User: The target is a helix-turn-helix transcriptional regulator from Lactobacillaceae.

Target sequence: MSLKEIRKQRGITQLNLVDMLYEDKYIISATVISNFEHGKSIEIDTINRIAKVLNVPVEELYTDEIRASNSK

Starting antibody Fv, numbered sequentially along its heavy (H:) and light (L:) chains: VH: EVQLVESGGGLVQPGGSLRLSCAASGFELNNSRTHWVRQAPGKGLEWVASIRPIRPSTSYADSVKGRFTISADTSKNTAYLQMNSLRAEDTAVYYCARRLIIVTDDGVVYLYGYWGQGTLVTVSS VL: DIQMTQSPSSLSASVGDRVTITCRASQSVDLDNLAWYQQKPGKAPKLLIYSASILQSGVPSRFSGSRSGTDFTLTISSLQPEDFATYYCQQADFSQSMTFGQGTKVELK

Model: Every structure and binding effect here is a prediction, not a measurement.

User: What about H:arginine 55 to methionine, H:tyrosine 110 to phenylalanine, H:tyrosine 112 to tryptophan and L:glutamine 96 to arginine? H:Arg55 lies by the target's Arg10 and Met20, H:Tyr110 contacts Asp19 and Tyr22, H:Tyr112 has no stable partner, and L:Gln96 grazes Glu23.

Model: This mutant is predicted to bind better and becomes the baseline. H:Met55 nestles against Ile12, Met20 and Leu54, and L:Arg96 forms a salt bridge with Glu23; neither aromatic makes lasting contact. Relieving repulsion from Arg10 and adding a charge pair probably both help.

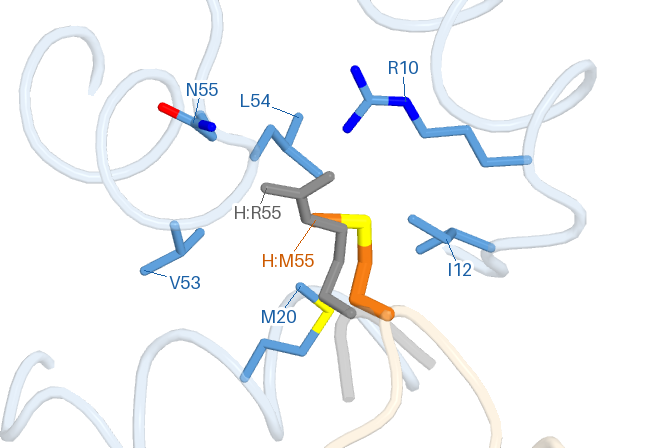
H:arginine 55 to methionine near Arg10, Ile12, Met20 and Leu54, with the old side chain gray, the new orange and the target blue. In every panel, a dashed line is a polar contact in that particular model; the discussion ignores those that don't recur across predictions.

User: H:asparagine 30 to phenylalanine and H:asparagine 31 to glutamine? The first brushes Asn16; the second makes a backbone hydrogen bond with it.

Model: Predicted binding is unchanged, so the baseline stays. H:Gln31 keeps the bond, and H:Phe30 only skims Arg10 and Gly11.

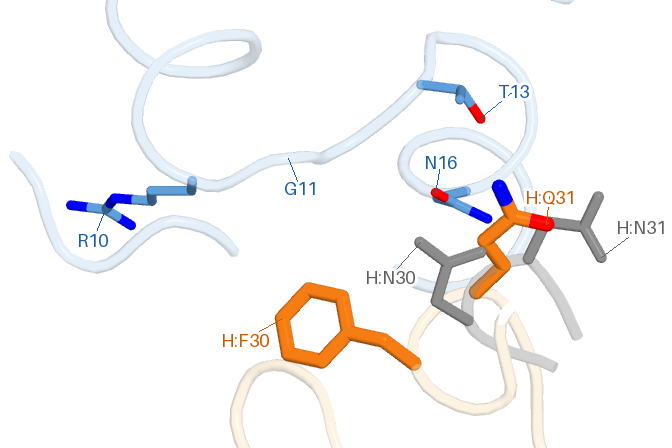
H:asparagine 30 to phenylalanine and H:asparagine 31 to glutamine, near Arg10, Gly11 and Asn16.

User: H:arginine 52 to asparagine, H:phenylalanine 110 to leucine and L:phenylalanine 94 to valine? H:Arg52 touches Met20 and pairs with Glu23, H:Phe110 is free, and L:Phe94 meets Tyr22, Lys25 and Ile27.

Model: Predicted binding is reduced. H:Asn52 hydrogen-bonds to Asp19 and Glu23, probably a poor substitute for a salt bridge. Neither L:Val94 nor H:Leu110 holds the target.

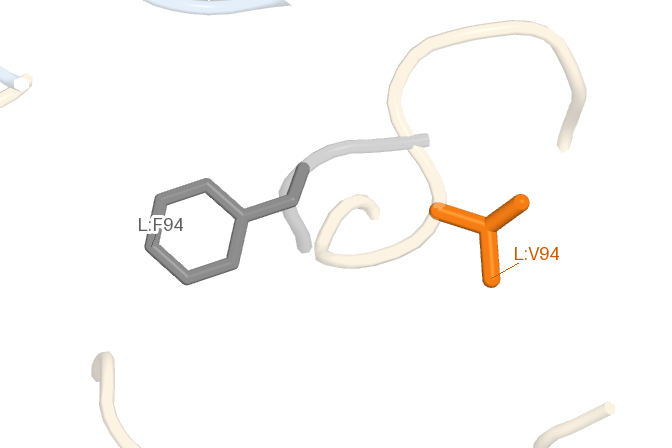
L:phenylalanine 94 to valine, with the old binder overlaid on the new pose and no target residue near enough to draw.

User: H:serine 32 to glutamine, H:valine 108 to isoleucine and L:leucine 31 to methionine? H:Ser32 grazes Asn16, H:Val108 is unengaged, and L:Leu31 rests on Tyr22 and Ile27.

Model: Predicted binding holds level. L:Met31 retains Ile27 and the others add little contact, suggesting tolerant positions.

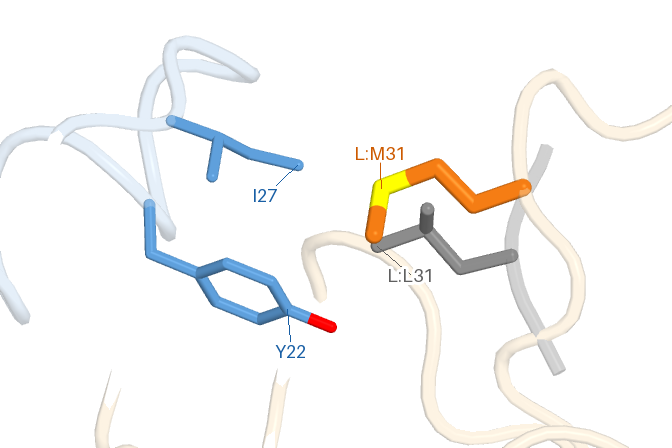
L:leucine 31 to methionine, beside Tyr22 and Ile27.

User: H:asparagine 30 to histidine, H:arginine 33 to lysine, H:arginine 99 to leucine and L:leucine 31 to phenylalanine? Both arginines pair with Glu23, and H:Arg99 also with Asp19. H:Asn30 brushes Asn16; L:Leu31 touches Tyr22 and Ile27.

Model: The mutant is predicted to bind far worse. H:Lys33 bridges both acids and L:Phe31 keeps Ile27, but H:His30 and H:Leu99 lose contact. Removing a positive charge facing the acids is a likely cause.

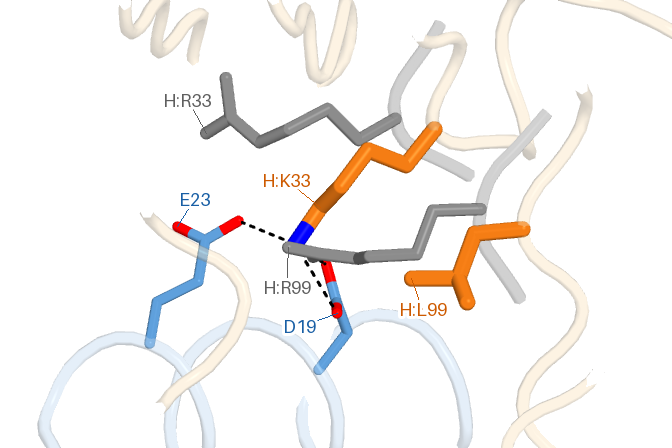
H:arginine 33 to lysine and H:arginine 99 to leucine, by Asp19 and Glu23.

User: H:arginine 52 to leucine, H:arginine 99 to glutamate and L:arginine 96 to tyrosine? All currently pair with Glu23.

Model: Predicted binding falls sharply, and no reliable arrangement emerges. Stripping positive charges and adding a negative one presumably leaves the acidic patch repelling the binder.

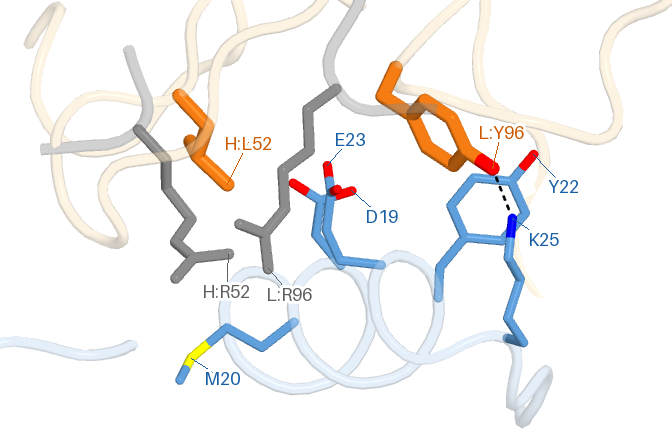
H:arginine 52 to leucine and L:arginine 96 to tyrosine, around Met20 and Glu23.

User: H:methionine 55 to arginine, H:isoleucine 101 to leucine and H:valine 103 to glutamate? They contact, respectively, the Leu54 patch, Tyr22, and Val18 plus Ile27 through Ser29.

Model: This one is predicted to bind worse. The binder shifts, with H:Arg55 on Val53, H:Leu101 on Val18 and Asp19, and H:Glu103 on Ala30. Losing methionine's hydrophobic fit may be responsible.

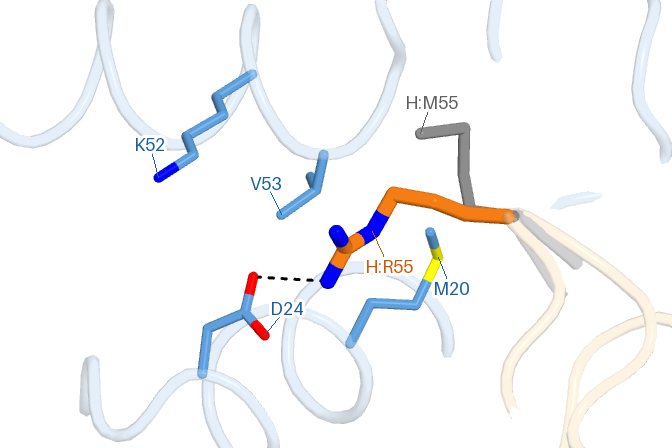
H:methionine 55 to arginine near Met20 and Val53, with the old binder overlaid on the new pose.

User: H:asparagine 30 to glutamine, H:phenylalanine 110 to tyrosine, L:leucine 31 to serine and L:phenylalanine 94 to histidine? H:Asn30 grazes Asn16, H:Phe110 is free, and both light-chain residues touch Tyr22 and Ile27.

Model: Predicted binding is about the same, though the pose moves. L:Ser31 lets go, while H:Tyr110 and L:His94 lie against Tyr22, perhaps compensating.

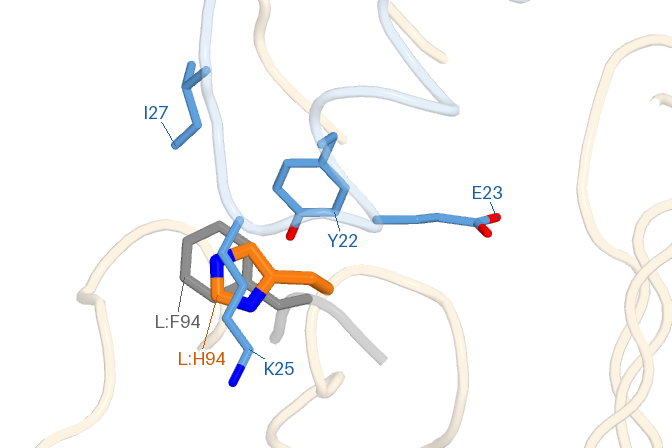
L:phenylalanine 94 to histidine, beside Tyr22, Glu23 and Lys25.

User: H:arginine 33 to lysine and L:aspartate 93 to glutamate? The arginine pairs with Glu23; the aspartate skims Tyr22.

Model: The pair is predicted to bind worse. H:Lys33 keeps the salt bridge and L:Glu93 loses only a faint contact, so the cause is unclear. Arginine's broader hydrogen bonding may matter.

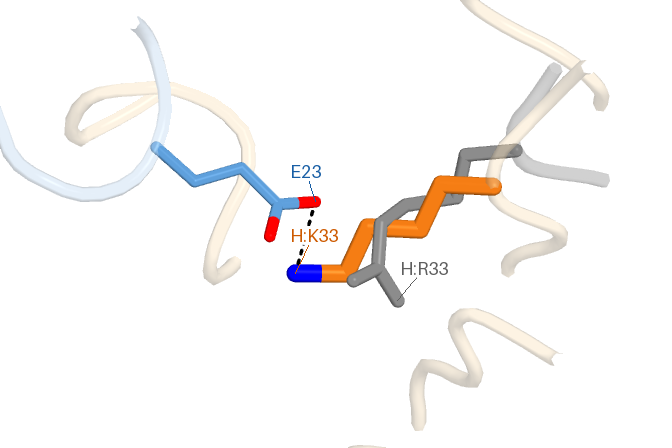
H:arginine 33 to lysine, facing Glu23.

User: H:asparagine 30 to alanine, H:arginine 33 to asparagine and H:isoleucine 101 to methionine? These meet Asn16 faintly, Glu23 and Tyr22, respectively.

Model: Predicted binding is greatly reduced, with no dependable pose. Losing the charge at H:33 is a plausible cause, though not isolated.

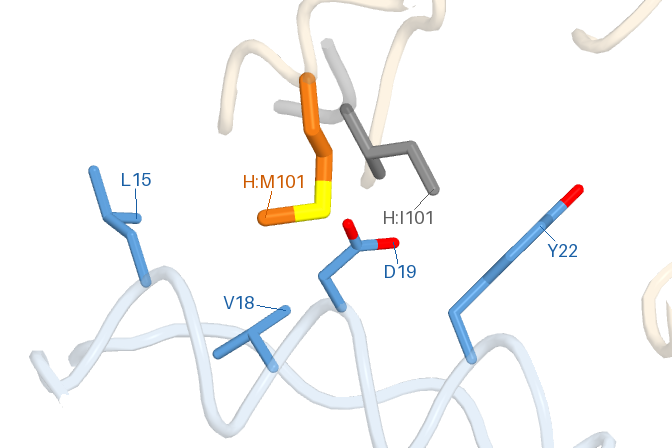
H:isoleucine 101 to methionine, near Val18, Asp19 and Tyr22.

User: H:asparagine 31 to glutamine, L:alanine 92 to arginine and L:phenylalanine 94 to isoleucine? H:Asn31 bonds with Asn16, L:Ala92 grazes Tyr22, and L:Phe94 contacts Tyr22, Lys25 and Ile27.

Model: Predicted binding is improved, making this the baseline. In a shifted pose, L:Arg92 lies along Tyr22 and hydrogen-bonds to its backbone, H:Gln31 keeps its bond, and L:Ile94 touches only lightly. Arginine's reach and charge may suit this acidic neighborhood.

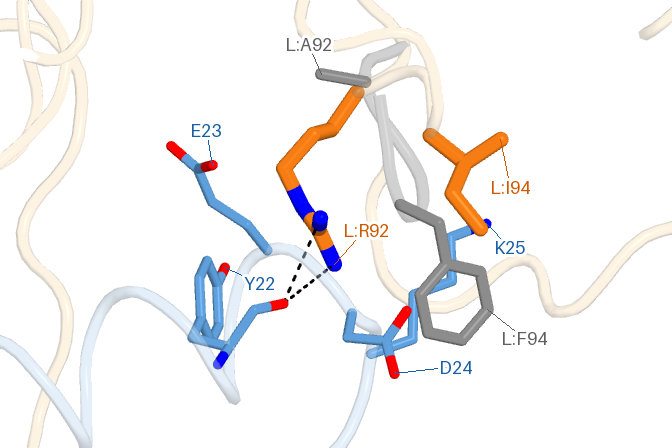
L:alanine 92 to arginine and L:phenylalanine 94 to isoleucine, along Tyr22 through Lys25, with the old binder overlaid on the new pose.

User: H:arginine 33 to asparagine, H:arginine 99 to glycine, H:isoleucine 101 to leucine and H:glycine 107 to proline? The arginines hold Glu23, H:Arg99 and H:Ile101 meet Asp19, and H:Gly107 brushes Ser29.

Model: It is predicted to bind much worse and cannot be placed reliably. The missing arginines probably leave the acids short of partners.

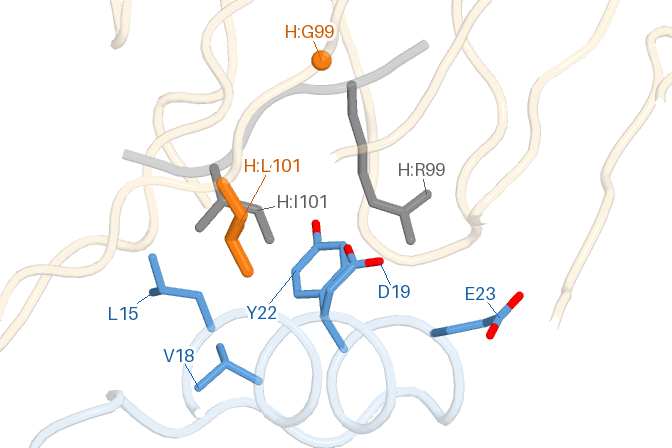
H:arginine 99 to glycine and H:isoleucine 101 to leucine, near Asp19, Tyr22 and Glu23.

User: H:serine 32 to arginine and L:asparagine 33 to serine? The serine skims Asp19, the asparagine Tyr22 and Lys25.

Model: Predicted binding is reduced. H:Arg32 approaches Asp19 without forming a salt bridge, L:Ser33 loses contact, and H:Ile54 leaves Asn16. Extra positive charge alone seems insufficient.

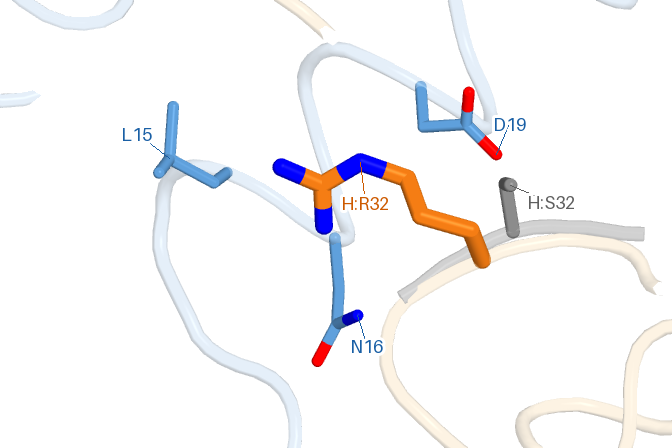
H:serine 32 to arginine, by Leu15, Asn16 and Asp19.

User: H:arginine 33 to aspartate and H:isoleucine 54 to tyrosine? The arginine pairs with Glu23; the isoleucine sits against Ile12 and Asn16.

Model: A large drop in binding is predicted, with no trustworthy pose. Aspartate likely repels Glu23, and tyrosine may crowd its site.

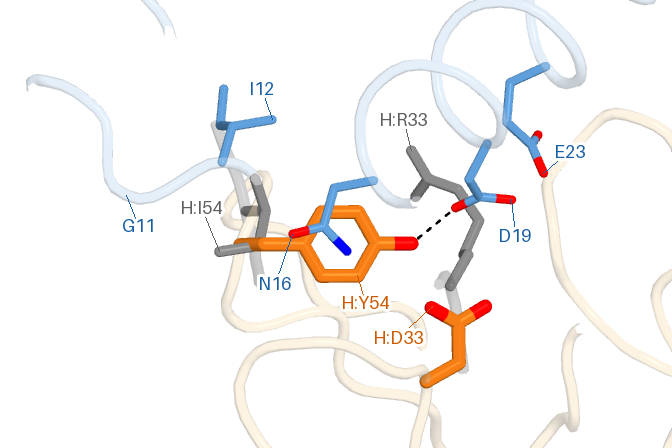
H:arginine 33 to aspartate and H:isoleucine 54 to tyrosine, near Ile12, Asn16 and Glu23.

User: H:glutamine 31 to tyrosine, H:methionine 55 to isoleucine and H:isoleucine 101 to methionine? They engage Asn16, the Leu54 patch and Asp19, respectively.

Model: The mutant is predicted to bind far worse, and its placement is uncertain. Branched isoleucine may fit the patch poorly, but methionine at H:101 also appeared in an earlier steep loss.

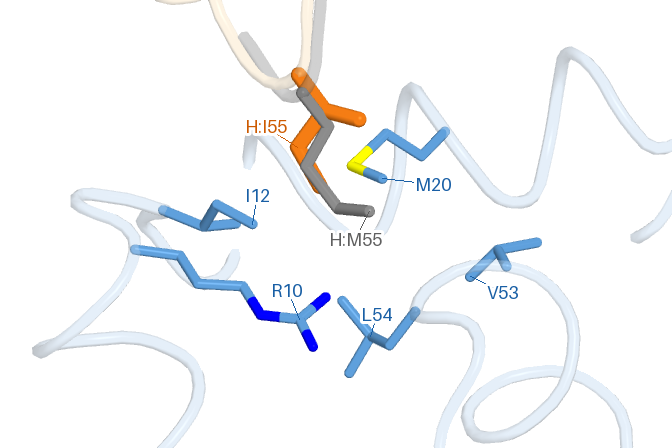
H:methionine 55 to isoleucine, beside Ile12, Met20 and Leu54.

User: H:isoleucine 101 to leucine and H:valine 103 to glutamate? They currently touch Asp19 and Leu15, respectively.

Model: Together they are predicted to bind better and are carried forward. Both keep their partners, H:Val108 gains Ala30, and L:Arg92 stops resting on Tyr22, which hardly explains the gain. Their earlier loss alongside H:Arg55 may reflect that arginine, although the baseline differed.

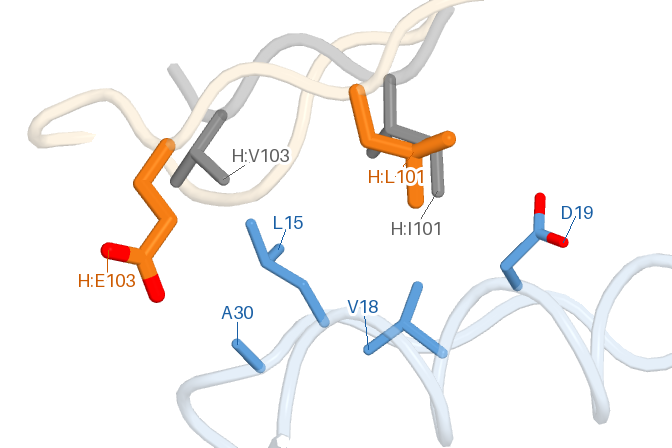
H:isoleucine 101 to leucine and H:valine 103 to glutamate, near Leu15 and Asp19.

User: H:isoleucine 54 to leucine, H:aspartate 106 to glycine and H:valine 108 to proline? H:Ile54 contacts Ile12 and Asn16, H:Asp106 is free, and H:Val108 touches Leu15, Val18 and Ala30.

Model: Predicted binding is essentially unchanged. H:Leu54 keeps its partners, and H:Pro108 meets Val18, Ile28 and Ser29. H:Glu103 gains a hydrogen bond to Ala30's backbone, perhaps offsetting lost bonds to Asn16.

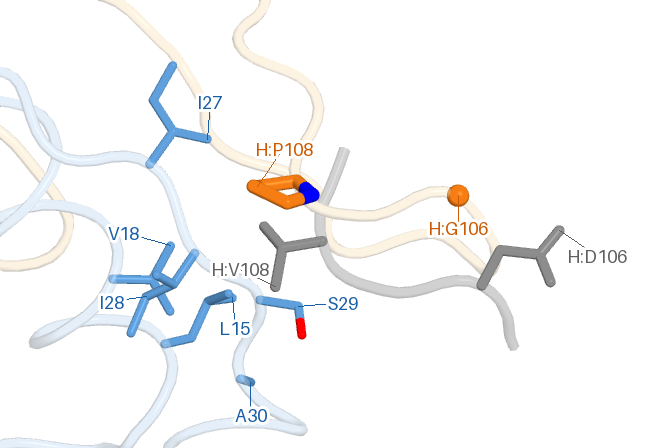
H:aspartate 106 to glycine and H:valine 108 to proline, near Val18, Ile28 and Ser29.

User: Which design is best, and what does this target want?

Model: The baseline carrying H:Leu101 and H:Glu103 is predicted to bind far better than the start, with moderate confidence in its interface.

Final sequence: VH: EVQLVESGGGLVQPGGSLRLSCAASGFELNQSRTHWVRQAPGKGLEWVASIRPIMPSTSYADSVKGRFTISADTSKNTAYLQMNSLRAEDTAVYYCARRLLIETDDGVVFLWGYWGQGTLVTVSS VL: DIQMTQSPSSLSASVGDRVTITCRASQSVDLDNLAWYQQKPGKAPKLLIYSASILQSGVPSRFSGSRSGTDFTLTISSLQPEDFATYYCQQRDISRSMTFGQGTKVELK

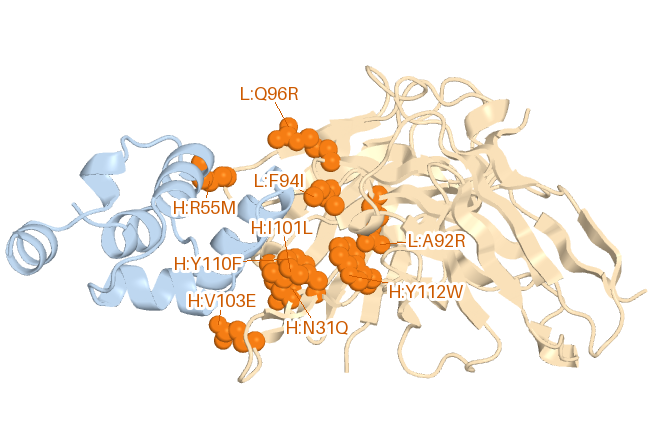
The final complex, with the target pale blue, the binder pale orange and mutated side chains as orange spheres.

The predictions favor arginines at H:33, H:52 and H:99, facing the target's acidic Asp19 and Glu23 patch. Beside them, they favor methionine at H:55 against Ile12, Met20 and Leu54, and an aliphatic residue at H:54. H:Gln31 bonds with Asn16, H:Leu101, H:Glu103 and H:Val108 cover the surface around Leu15 and Asp19, and H:Phe110, H:Trp112 and L:Ile94 surround Tyr22. Arginines at L:92 and L:96 accompanied predicted gains, though no mutation was tried alone.

Avoid replacing the three heavy-chain arginines, especially with acids: every mutant that changed any of them is predicted to bind worse. Arginine or isoleucine at H:55 and methionine at H:101 also look unfavorable.